User: The target is the Peptidase A2 domain-containing protein from a Rhodothermaceae bacterium.

Target sequence: MPSFESTIQNNQPLLTVQVSIPNSNLPNSSAGFVALLDTGAQLTSLSPKVPQTLGLMQIGTGTIVPASGQHINVPKFHVRIDIPIATNVQLKGGGQYQSAYLQGKDMDVFQLPFQPPNYDVLLGMDFISLFHITLFRGRFILSN

Starting nanobody, numbered sequentially: EVQLVESGGGLVQAGGSLRLSCVASGITISNKFMAWYRQPPGNERDWVATILLPFKAYADSVKGRFTVSRDNAKNTLYLQMNSLEPEDTATYYCWDYSRDIWGQGTLVTVSS

In silico complex, binder last:
């Protein structure tokens, strides 16, 4: 089964994702970032470091409502976000081939108004719902 | 100009070890999805290993013997190959997944 698997550290399921500018051949139009898997978030967000690193073009604004209750306008970007997946395909005639690839989607995301201390991508349910999720005994698995 | 250059190939006896290097220029490869492939003589390219730290994955044929790693200060990807077998004889290539850029390859020959 194609999957990504890792351990949960300090009660945080962290992984590296690749964030990229969709359909770009420019040098350094993609990079890996630490992401937090957050099933309690509806929407995926980026720390300010991500747009700065990739030179992302703002496509609009969104509104977030922090605990203070004040609406905050934040930048919106269009990106591709992928996780690494390993697979093993059985061929007709008894052979197999193996590969690893990136799996994800193009999506609109908001910039967080602060820099989180230990991640740069907050993966919400708008991304996570692409996968089957297993949380078990200090491990997590995202699978197709 | 983006370029990947492999080195470290050569002739080695079965059971021996080699370390391959892939030096990148024109891009920064730290935390990028990178891979090693190999092409045995007269055959298609086969996947060997992938890295997007902390994620690493290996083909079953090399698992436990090969290790992919990188040195961010040198902008270099490595493949440590231990317990080499004649079936490991191939031209080894590094690959930048996002730009679909390959190096020229480095030849590894494992003699019995």
């Amino acid at each position: 089964m194609p999957s990504f698997e890792s351990t949960i550290q300090n009660n945080q399921p962290l992984l590296t994702v690749q964030v990229s500018i969709p359909n770009s051949n420019l040098p350094n139009s993609s990079a890996g970032f630490v992401a937090l898997l957050d099933t309690g978030a509806q929407l995926t967000s980026l720390s300010p470091k991500v747009p700065q690193t990739l030179g992302l073009m703002q496509i609009g604004t969104g509104t977030i409502v922090p605990a203070s209750g004040q609406h905050i306008n934040v930048p919106k970007f269009h990106v591709r976000i992928d996780i690494p997946i390993a697979t093993n395909v059985q061929l007709k005639g008894g052979g197999q081939y193996q590969s690893a690839y990136l799996q994800g989607k193009d999506m609109d995301v908001f910039q967080l108004p602060f820099q989180p201390p230990n991640y740069d991508v907050l993966l919400g349910m708008d991304f996570i719902s692409l996968f089957h999720i297993t949380l078990f005994r200090g491990r997590f698995i995202l699978s197709n | 100009e983006v370029q990947l250059v492999e080195s470290g190939g050569g002739l080695v006896q079965a059971g021996g070890s080699l370390r391959l290097s892939c030096v990148a220029s024109g891009i920064t490869i730290s935390n990028k999805f990178m891979a090693w492939y190999r092409q045995p003589p007269g055959n298609e390219r086969d996947w060997v290993a992938t890295i997007l730290l902390p994620f690493k994955a290996y083909a079953d044929s090399v698992k436990g013997r090969f290790t992919v790693s990188r040195d961010n200060a040198k902008n270099t990807l490595y493949l440590q190959m231990n317990s080499l077998e004649p079936e490991d004889t191939a031209t080894y290539y590094c690959w930048d997944y996002s730009r679909d850029i390959w190096g020229q390859g480095t030849l590894v020959t494992v003699s019995s």

Advisor: Every structure and effect on binding described here is a computed prediction, not a measurement.

User: Does the nanobody with p.Gly26Pro and p.Leu53Ile retain, exceed or fall short of the starting design's predicted binding?

Advisor: It falls far short. In the starting nanobody, Gly26 in CDR1 grazes target Pro27, and Leu53 in CDR2 makes a backbone hydrogen bond to target Thr16. The variant has no reliable pose. Proline and β-branched isoleucine both restrict the backbone, so either may distort its loop. The start remains the working design.

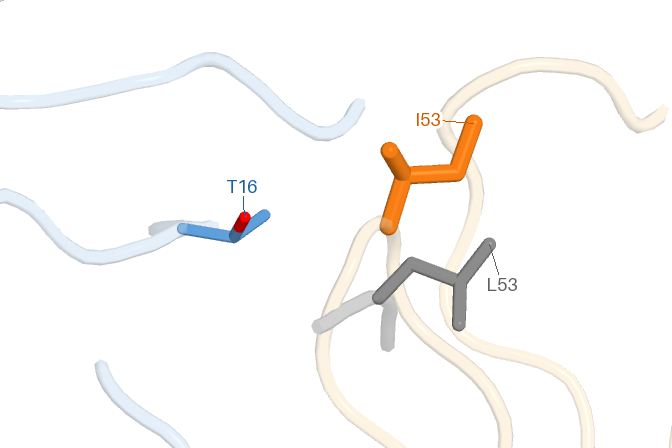
The p.Leu53Ile replacement beside target Thr16, with the old side chain gray, the new one orange and the target blue. Here and below, any dashes link polar atoms that lie close in one sampled model; some don't hold up in repeat predictions, and the text doesn't count them.

User: In which direction do p.Phe33Trp and p.Arg99Leu push binding?

Advisor: Steeply downward, in the prediction. Binder Phe33 in CDR1 nestles against target Pro84, Ala100, Tyr101 and Leu102, while Arg99 in CDR3 hydrogen-bonds to the target backbone at Asn25 and Leu26. The variant cannot be placed with confidence. Tryptophan may be too bulky, and leucine's side chain cannot donate hydrogen bonds.

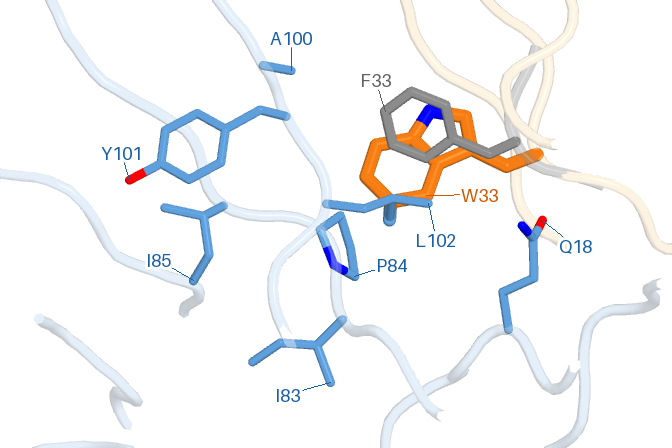
The p.Phe33Trp replacement among target Gln18, Pro84, Ala100, Tyr101 and Leu102.

User: For p.Phe55Ser with p.Tyr97Asp, indicate the direction of any change in binding.

Advisor: Downward: predicted binding deteriorates greatly. Binder Phe55 in CDR2 covers target Phe4, Pro84 and Ala100, and Tyr97 in CDR3 rests on target Tyr101 and Leu102. No dependable pose emerges, plausibly because small polar side chains cannot cover these hydrophobic surfaces.

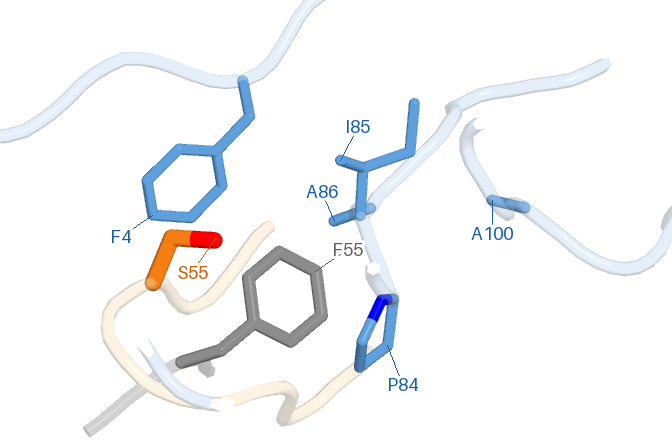
The p.Phe55Ser replacement near target Phe4, Pro84 and Ala100.

User: How does p.Leu52Met with p.Arg99Ser compare with the working design?

Advisor: It retains about the same predicted binding. In CDR2, Met52 keeps leucine's contacts with target Thr16 and Pro84 and also reaches Val17 and Gln18. Binder Ser99, however, loses arginine's hydrogen bonds, and binder Phe33 and Ser98 lose theirs to target Gln18. Gains and losses may cancel, and neither replacement is kept.

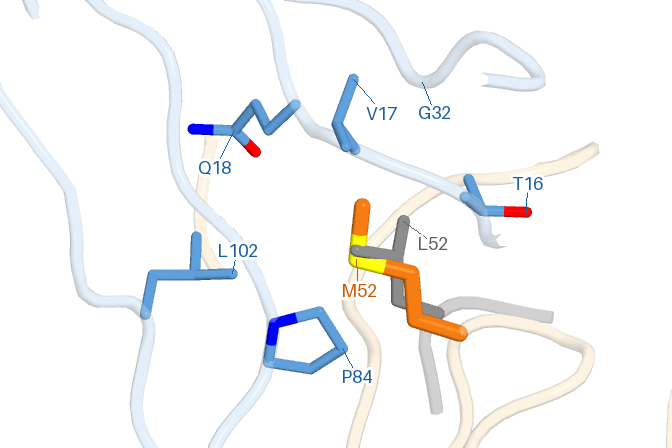
The p.Leu52Met replacement near target Thr16, Val17, Gln18 and Pro84.

User: Which way do p.Thr50Ile and p.Tyr58Phe push binding?

Advisor: Far downward, as modelled. In CDR2, Thr50 sits against target Ala100 and Tyr58 skims target Gln98. Both replacements remove a hydroxyl, and isoleucine adds bulk that might crowd the interface, but without a trustworthy pose the cause stays open.

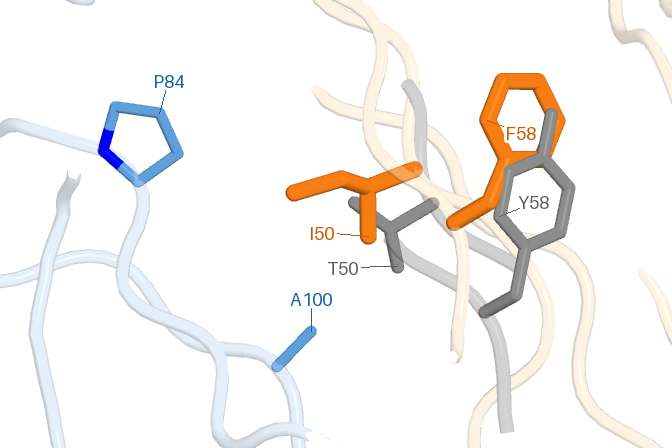
The p.Thr50Ile and p.Tyr58Phe replacements with target Pro84 and Ala100.

User: What change, if any, follows p.Phe55Leu with p.Ala57Pro?

Advisor: Predicted binding deteriorates sharply, and no reliable complex emerges. Binder Leu55 stays hydrophobic but lacks the ring that lies against target Phe4, Pro84 and Ala100. Binder Ala57 only brushes target Ala86, though proline there could disturb the CDR2 backbone.

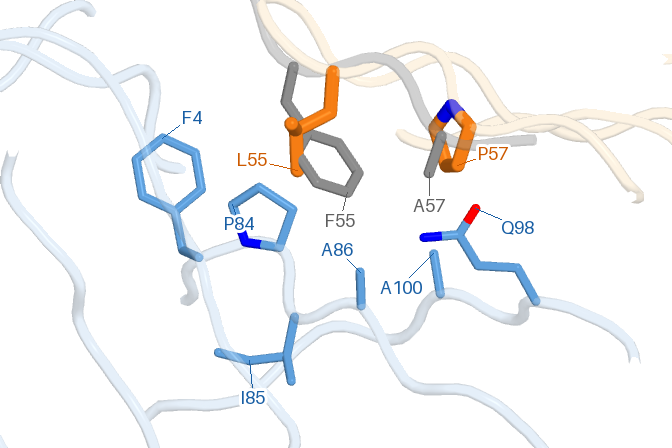
The p.Phe55Leu and p.Ala57Pro replacements near target Phe4, Pro84, Ala86 and Ala100.

User: Does p.Leu52Phe with p.Ser98Arg retain, exceed or fall short of the working design's binding?

Advisor: It is predicted to exceed it, and becomes the working design. Binder Phe52 spreads beyond target Thr16 and Pro84 to Val17, Gln18, Gly32 and Leu102. In CDR3, Arg98 trades serine's hydrogen bond to target Gln18 for bonds to target Ser20 and the backbone of Ile21 and Ser24. Some CDR1 hydrogen bonds disappear, but the broader packing, the new bonds or both apparently compensate.

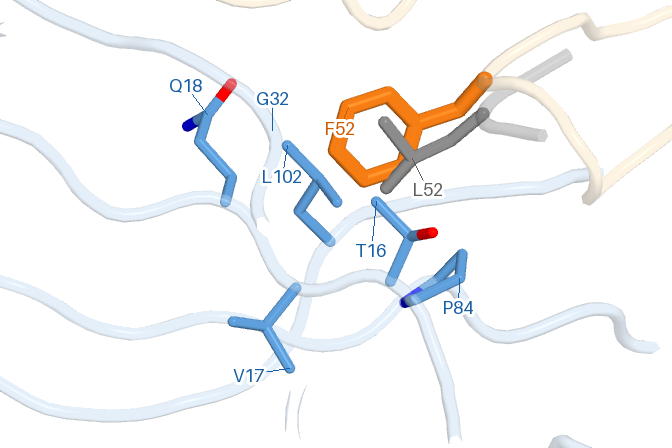
The p.Leu52Phe replacement among target Thr16, Val17, Gln18, Gly32, Pro84 and Leu102.

User: In which direction do p.Phe52Thr and p.Arg98Ser push binding?

Advisor: Strongly downward in the prediction, with no credible pose. The binder gives up both the ring and the arginine. Because this design differs from the start only by Thr52, a small polar residue seems a poor match for the surface around target Thr16 and Pro84.

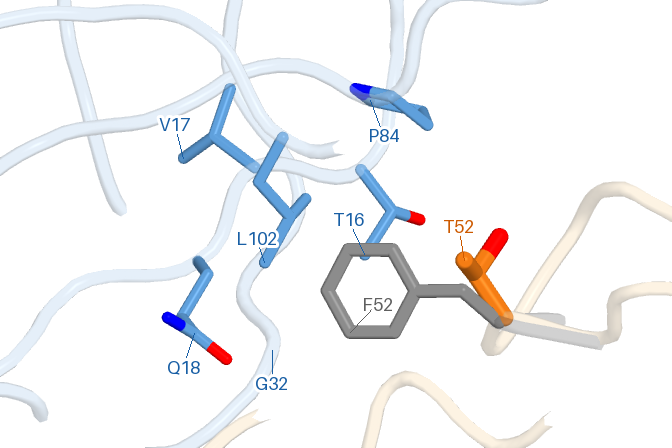
The p.Phe52Thr replacement, laid onto the earlier design's pose, near target Thr16, Gln18 and Pro84.

User: For p.Gly26Arg with p.Tyr97Phe, indicate any change in binding.

Advisor: Downward: computed binding is much weaker, and the pose is uncertain. In the working design, Tyr97 both packs against the target and hydrogen-bonds to its Leu102 backbone. Losing the hydroxyl may matter, as may putting a large arginine in place of flexible binder Gly26, beside target Pro27.

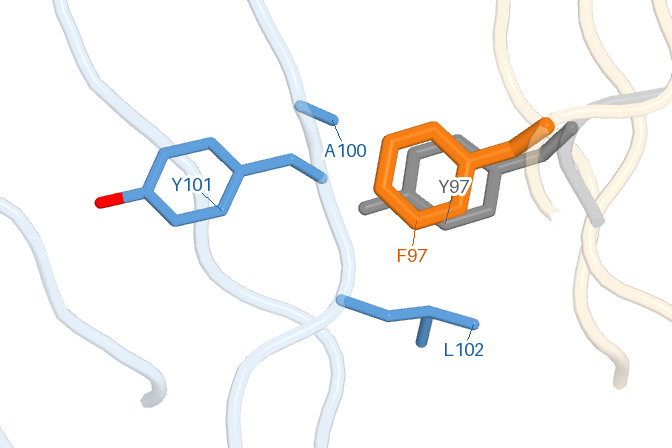
The p.Tyr97Phe replacement beside target Ala100, Tyr101 and Leu102.

User: Where does p.Asn31Met with p.Arg99Met stand against the working design?

Advisor: Its predicted binding falls far short. Binder Asn31 in CDR1 pairs backbone to backbone with target Gly32, and binder Arg99 bonds to the target's Asn25 and Leu26 backbone. Methionine is long but lacks arginine's hydrogen-bond donors, one possible reason the variant finds no convincing placement.

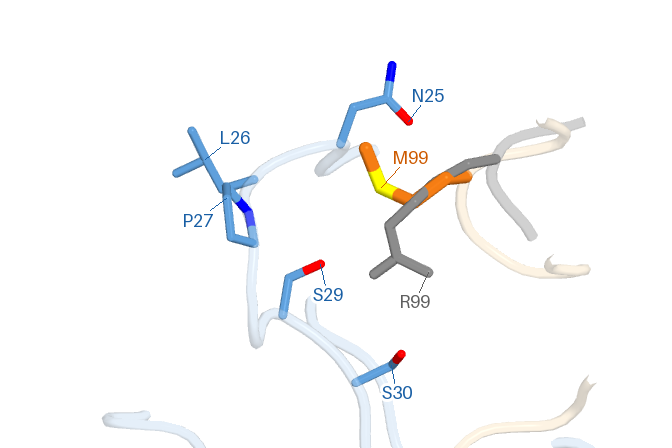
The p.Arg99Met replacement near target Asn25, Leu26, Pro27 and Ser30.

User: Which way do p.Asn31Asp and p.Lys32Leu move binding?

Advisor: Sharply downward, as predicted from the structure. Binder Asp31 keeps the backbone bond to target Gly32, but binder Leu32 loses lysine's bond to the target Ser30 backbone and makes little contact. Framework Asp60 also loses a bond to target Asn88. The local loss points toward position 32, though the replacements are not separated.

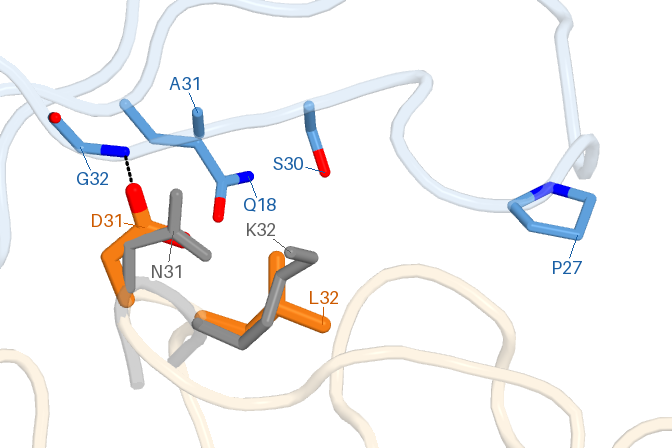
The p.Asn31Asp and p.Lys32Leu replacements near target Gln18, Ser30 and Gly32.

User: For p.Asn31Arg with p.Phe52Leu, what is the direction of any change?

Advisor: Downward: modelled binding deteriorates greatly. Binder Arg31 still bonds to target Gly32 but brings positive charge close to target Lys49. Binder Leu52 reaches only target Thr16 and Gly32, and binder Phe55 leaves target Ala100. Repulsion and thinner packing could both contribute.

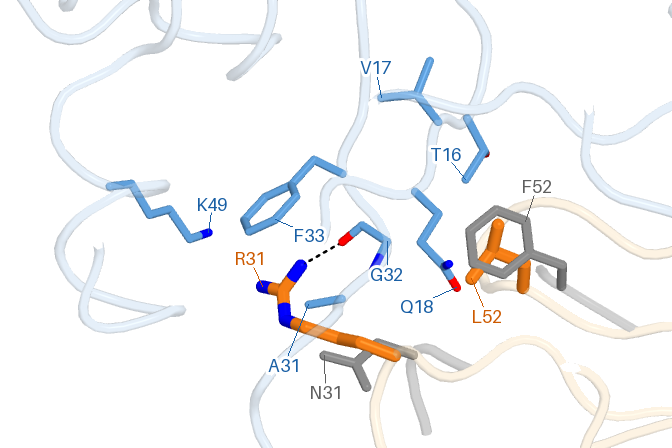
The p.Phe52Leu and p.Asn31Arg replacements with target Thr16, Gly32 and Lys49.

User: Does p.Phe55Ile with p.Ala59Arg retain, exceed or fall short of the working design's binding?

Advisor: It is expected to fall far short, and has no reliable pose. Binder Ala59 hardly meets target Gln98, so its contacts explain little. Isoleucine, like serine and leucine before it, removes the binder's ring beside target Phe4 and Pro84. That pattern suggests the ring matters, although each design carries another replacement too.

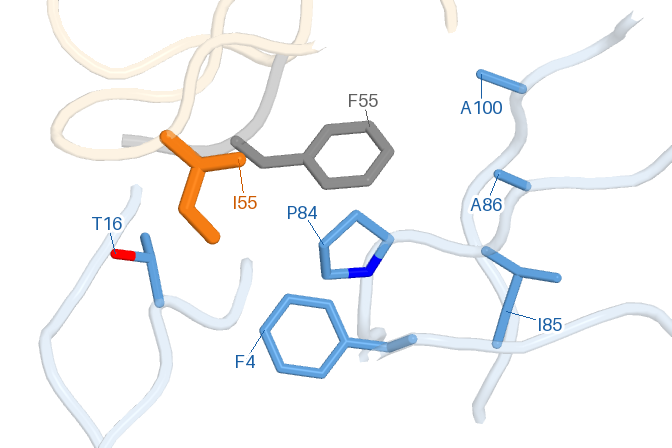
The p.Phe55Ile replacement near target Phe4, Pro84 and Ala100.

User: In which direction do p.Asn31Lys and p.Leu53Ile push binding?

Advisor: Far downward, in the model. Binder Lys31 preserves the backbone bond to target Gly32 but, like arginine, approaches target Lys49, again suggesting repulsion. Binder Ile53 merely grazes target Thr16, as leucine does in the working design. Contacts with target Ala100 and Asn88 are also lost, by binder Phe55 and Asp60 respectively.

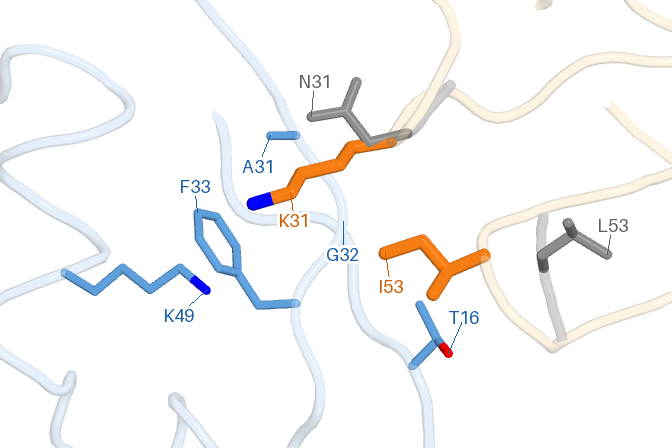
The p.Asn31Lys and p.Leu53Ile replacements with target Thr16, Gly32 and Lys49.

User: For p.Thr28Asn with p.Asn31Asp, indicate any change in binding.

Advisor: Upward: predicted binding improves, and both replacements enter the working design. The contacts do not explain why. Binder position 28 has no lasting contact before or after, and binder Asp31 rests against target Ala31 while losing the backbone bond to Gly32. A negative charge may suit the neighborhood of target Lys49, but binder Asn28 could also contribute. The earlier drop with Asp31 now looks more likely to reflect p.Lys32Leu.

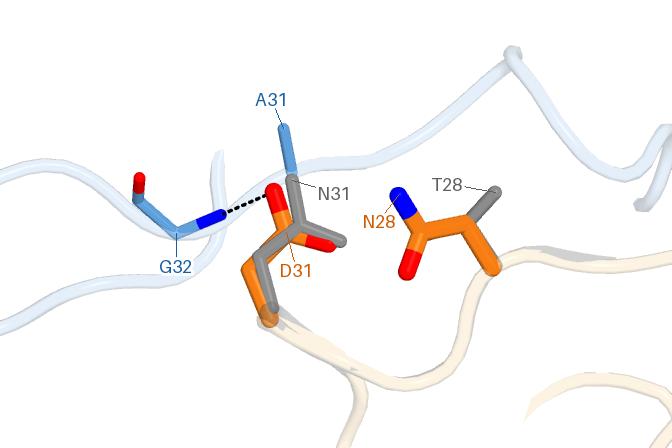
The p.Asn31Asp and p.Thr28Asn replacements with target Ala31 and Gly32.

User: How does p.Pro54Asp with p.Arg98Ser compare with the working design?

Advisor: It exceeds it in predicted binding, and both replacements are kept. In CDR2, Asp54 only skims target Thr16, as proline does. Binder Ser98 gives up arginine's bonds and regains target Gln18. Elsewhere, binder Asp31 recovers its backbone bond to target Gly32, and binder Val2 and Lys32 settle against target Pro27 and Ser30, although binder Phe55 leaves target Ala100 and binder Arg99 loses its bond to target Asn25. The loops may simply seat better. Arg98 appears dispensable, hinting that Phe52 drives their earlier joint gain.

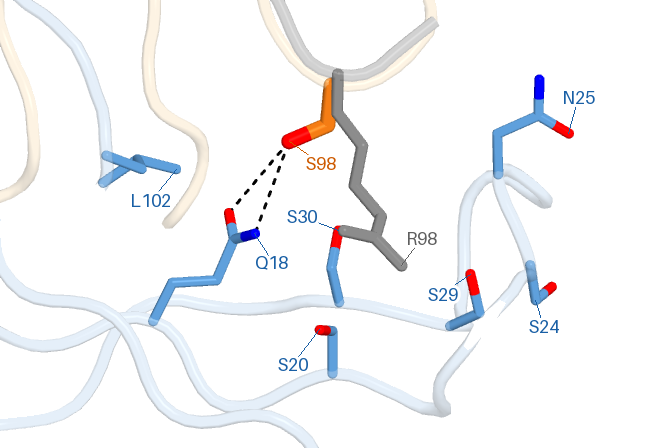
The p.Arg98Ser replacement near target Gln18, Ser20, Ser24 and Ser30.

User: Which way do p.Tyr97Ile and p.Arg99Leu push binding?

Advisor: Steeply downward, by prediction. Binder Ile97 scarcely reaches target Tyr101 and Leu102 and loses tyrosine's hydrogen bond. Binder Leu99 still touches target Pro27 but loses arginine's bonds to target Leu26 and Ser30. Hydrophobicity alone seems insufficient where CDR3 supplies reach and hydrogen bonding.

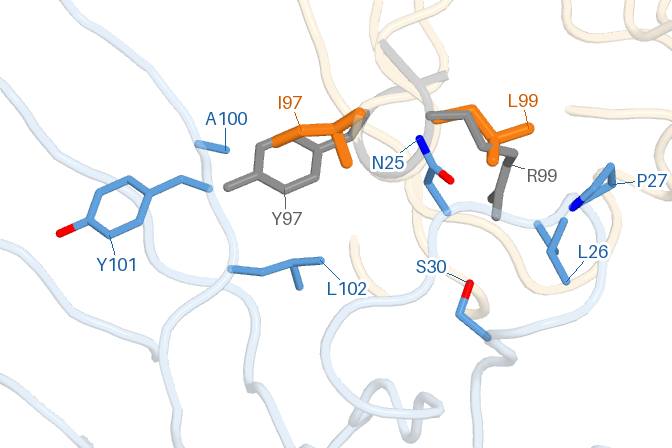
The p.Arg99Leu and p.Tyr97Ile replacements near target Leu26, Pro27, Ser30, Tyr101 and Leu102.

User: Which design is best overall, and what does this target want from a binder?

Advisor: The best carries p.Thr28Asn, p.Asn31Asp, p.Leu52Phe and p.Pro54Asp, with Ser98 restored. Its predicted binding is far better than the start's, and its interface is modelled with confidence.

Final sequence: EVQLVESGGGLVQAGGSLRLSCVASGINISDKFMAWYRQPPGNERDWVATIFLDFKAYADSVKGRFTVSRDNAKNTLYLQMNSLEPEDTATYYCWDYSRDIWGQGTLVTVSS

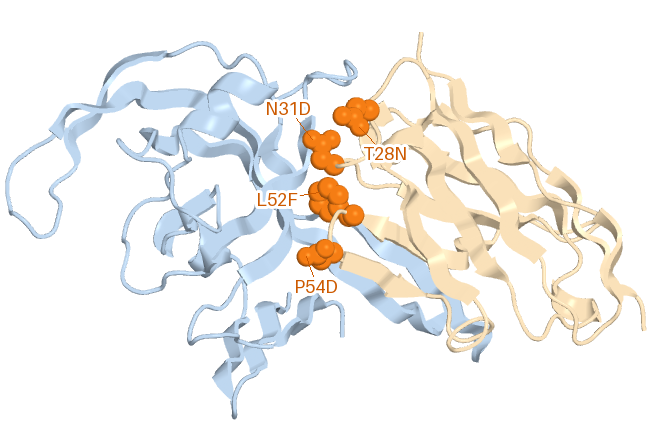
The final complex, with the target pale blue, the binder pale orange and side chains that differ from the start as orange spheres.

The predictions favor aromatic rings laid across the target's strands. Binder Phe33, Phe52 and Phe55 gather around target Pro84, while binder Tyr97 meets target Tyr101 and Leu102 and adds a hydrogen bond. Framework Trp47 and Asp60 extend the interface at target Gln98.

Around that core, they favor polar binder residues: Asp31 with its backbone paired to target Gly32, Lys32 against target Ser30, Ser98 bonding to target Gln18, and Arg99 reaching the target loop around Leu26. Serine at binder position 99 is tolerated, at least alongside Met52.

They disfavor designs with positive charge at binder position 31, a small polar residue at 52, no ring at 55, or plain hydrophobic residues replacing Lys32, Tyr97 or Arg99. Since the replacements come in pairs, most of these single-position preferences remain inferences.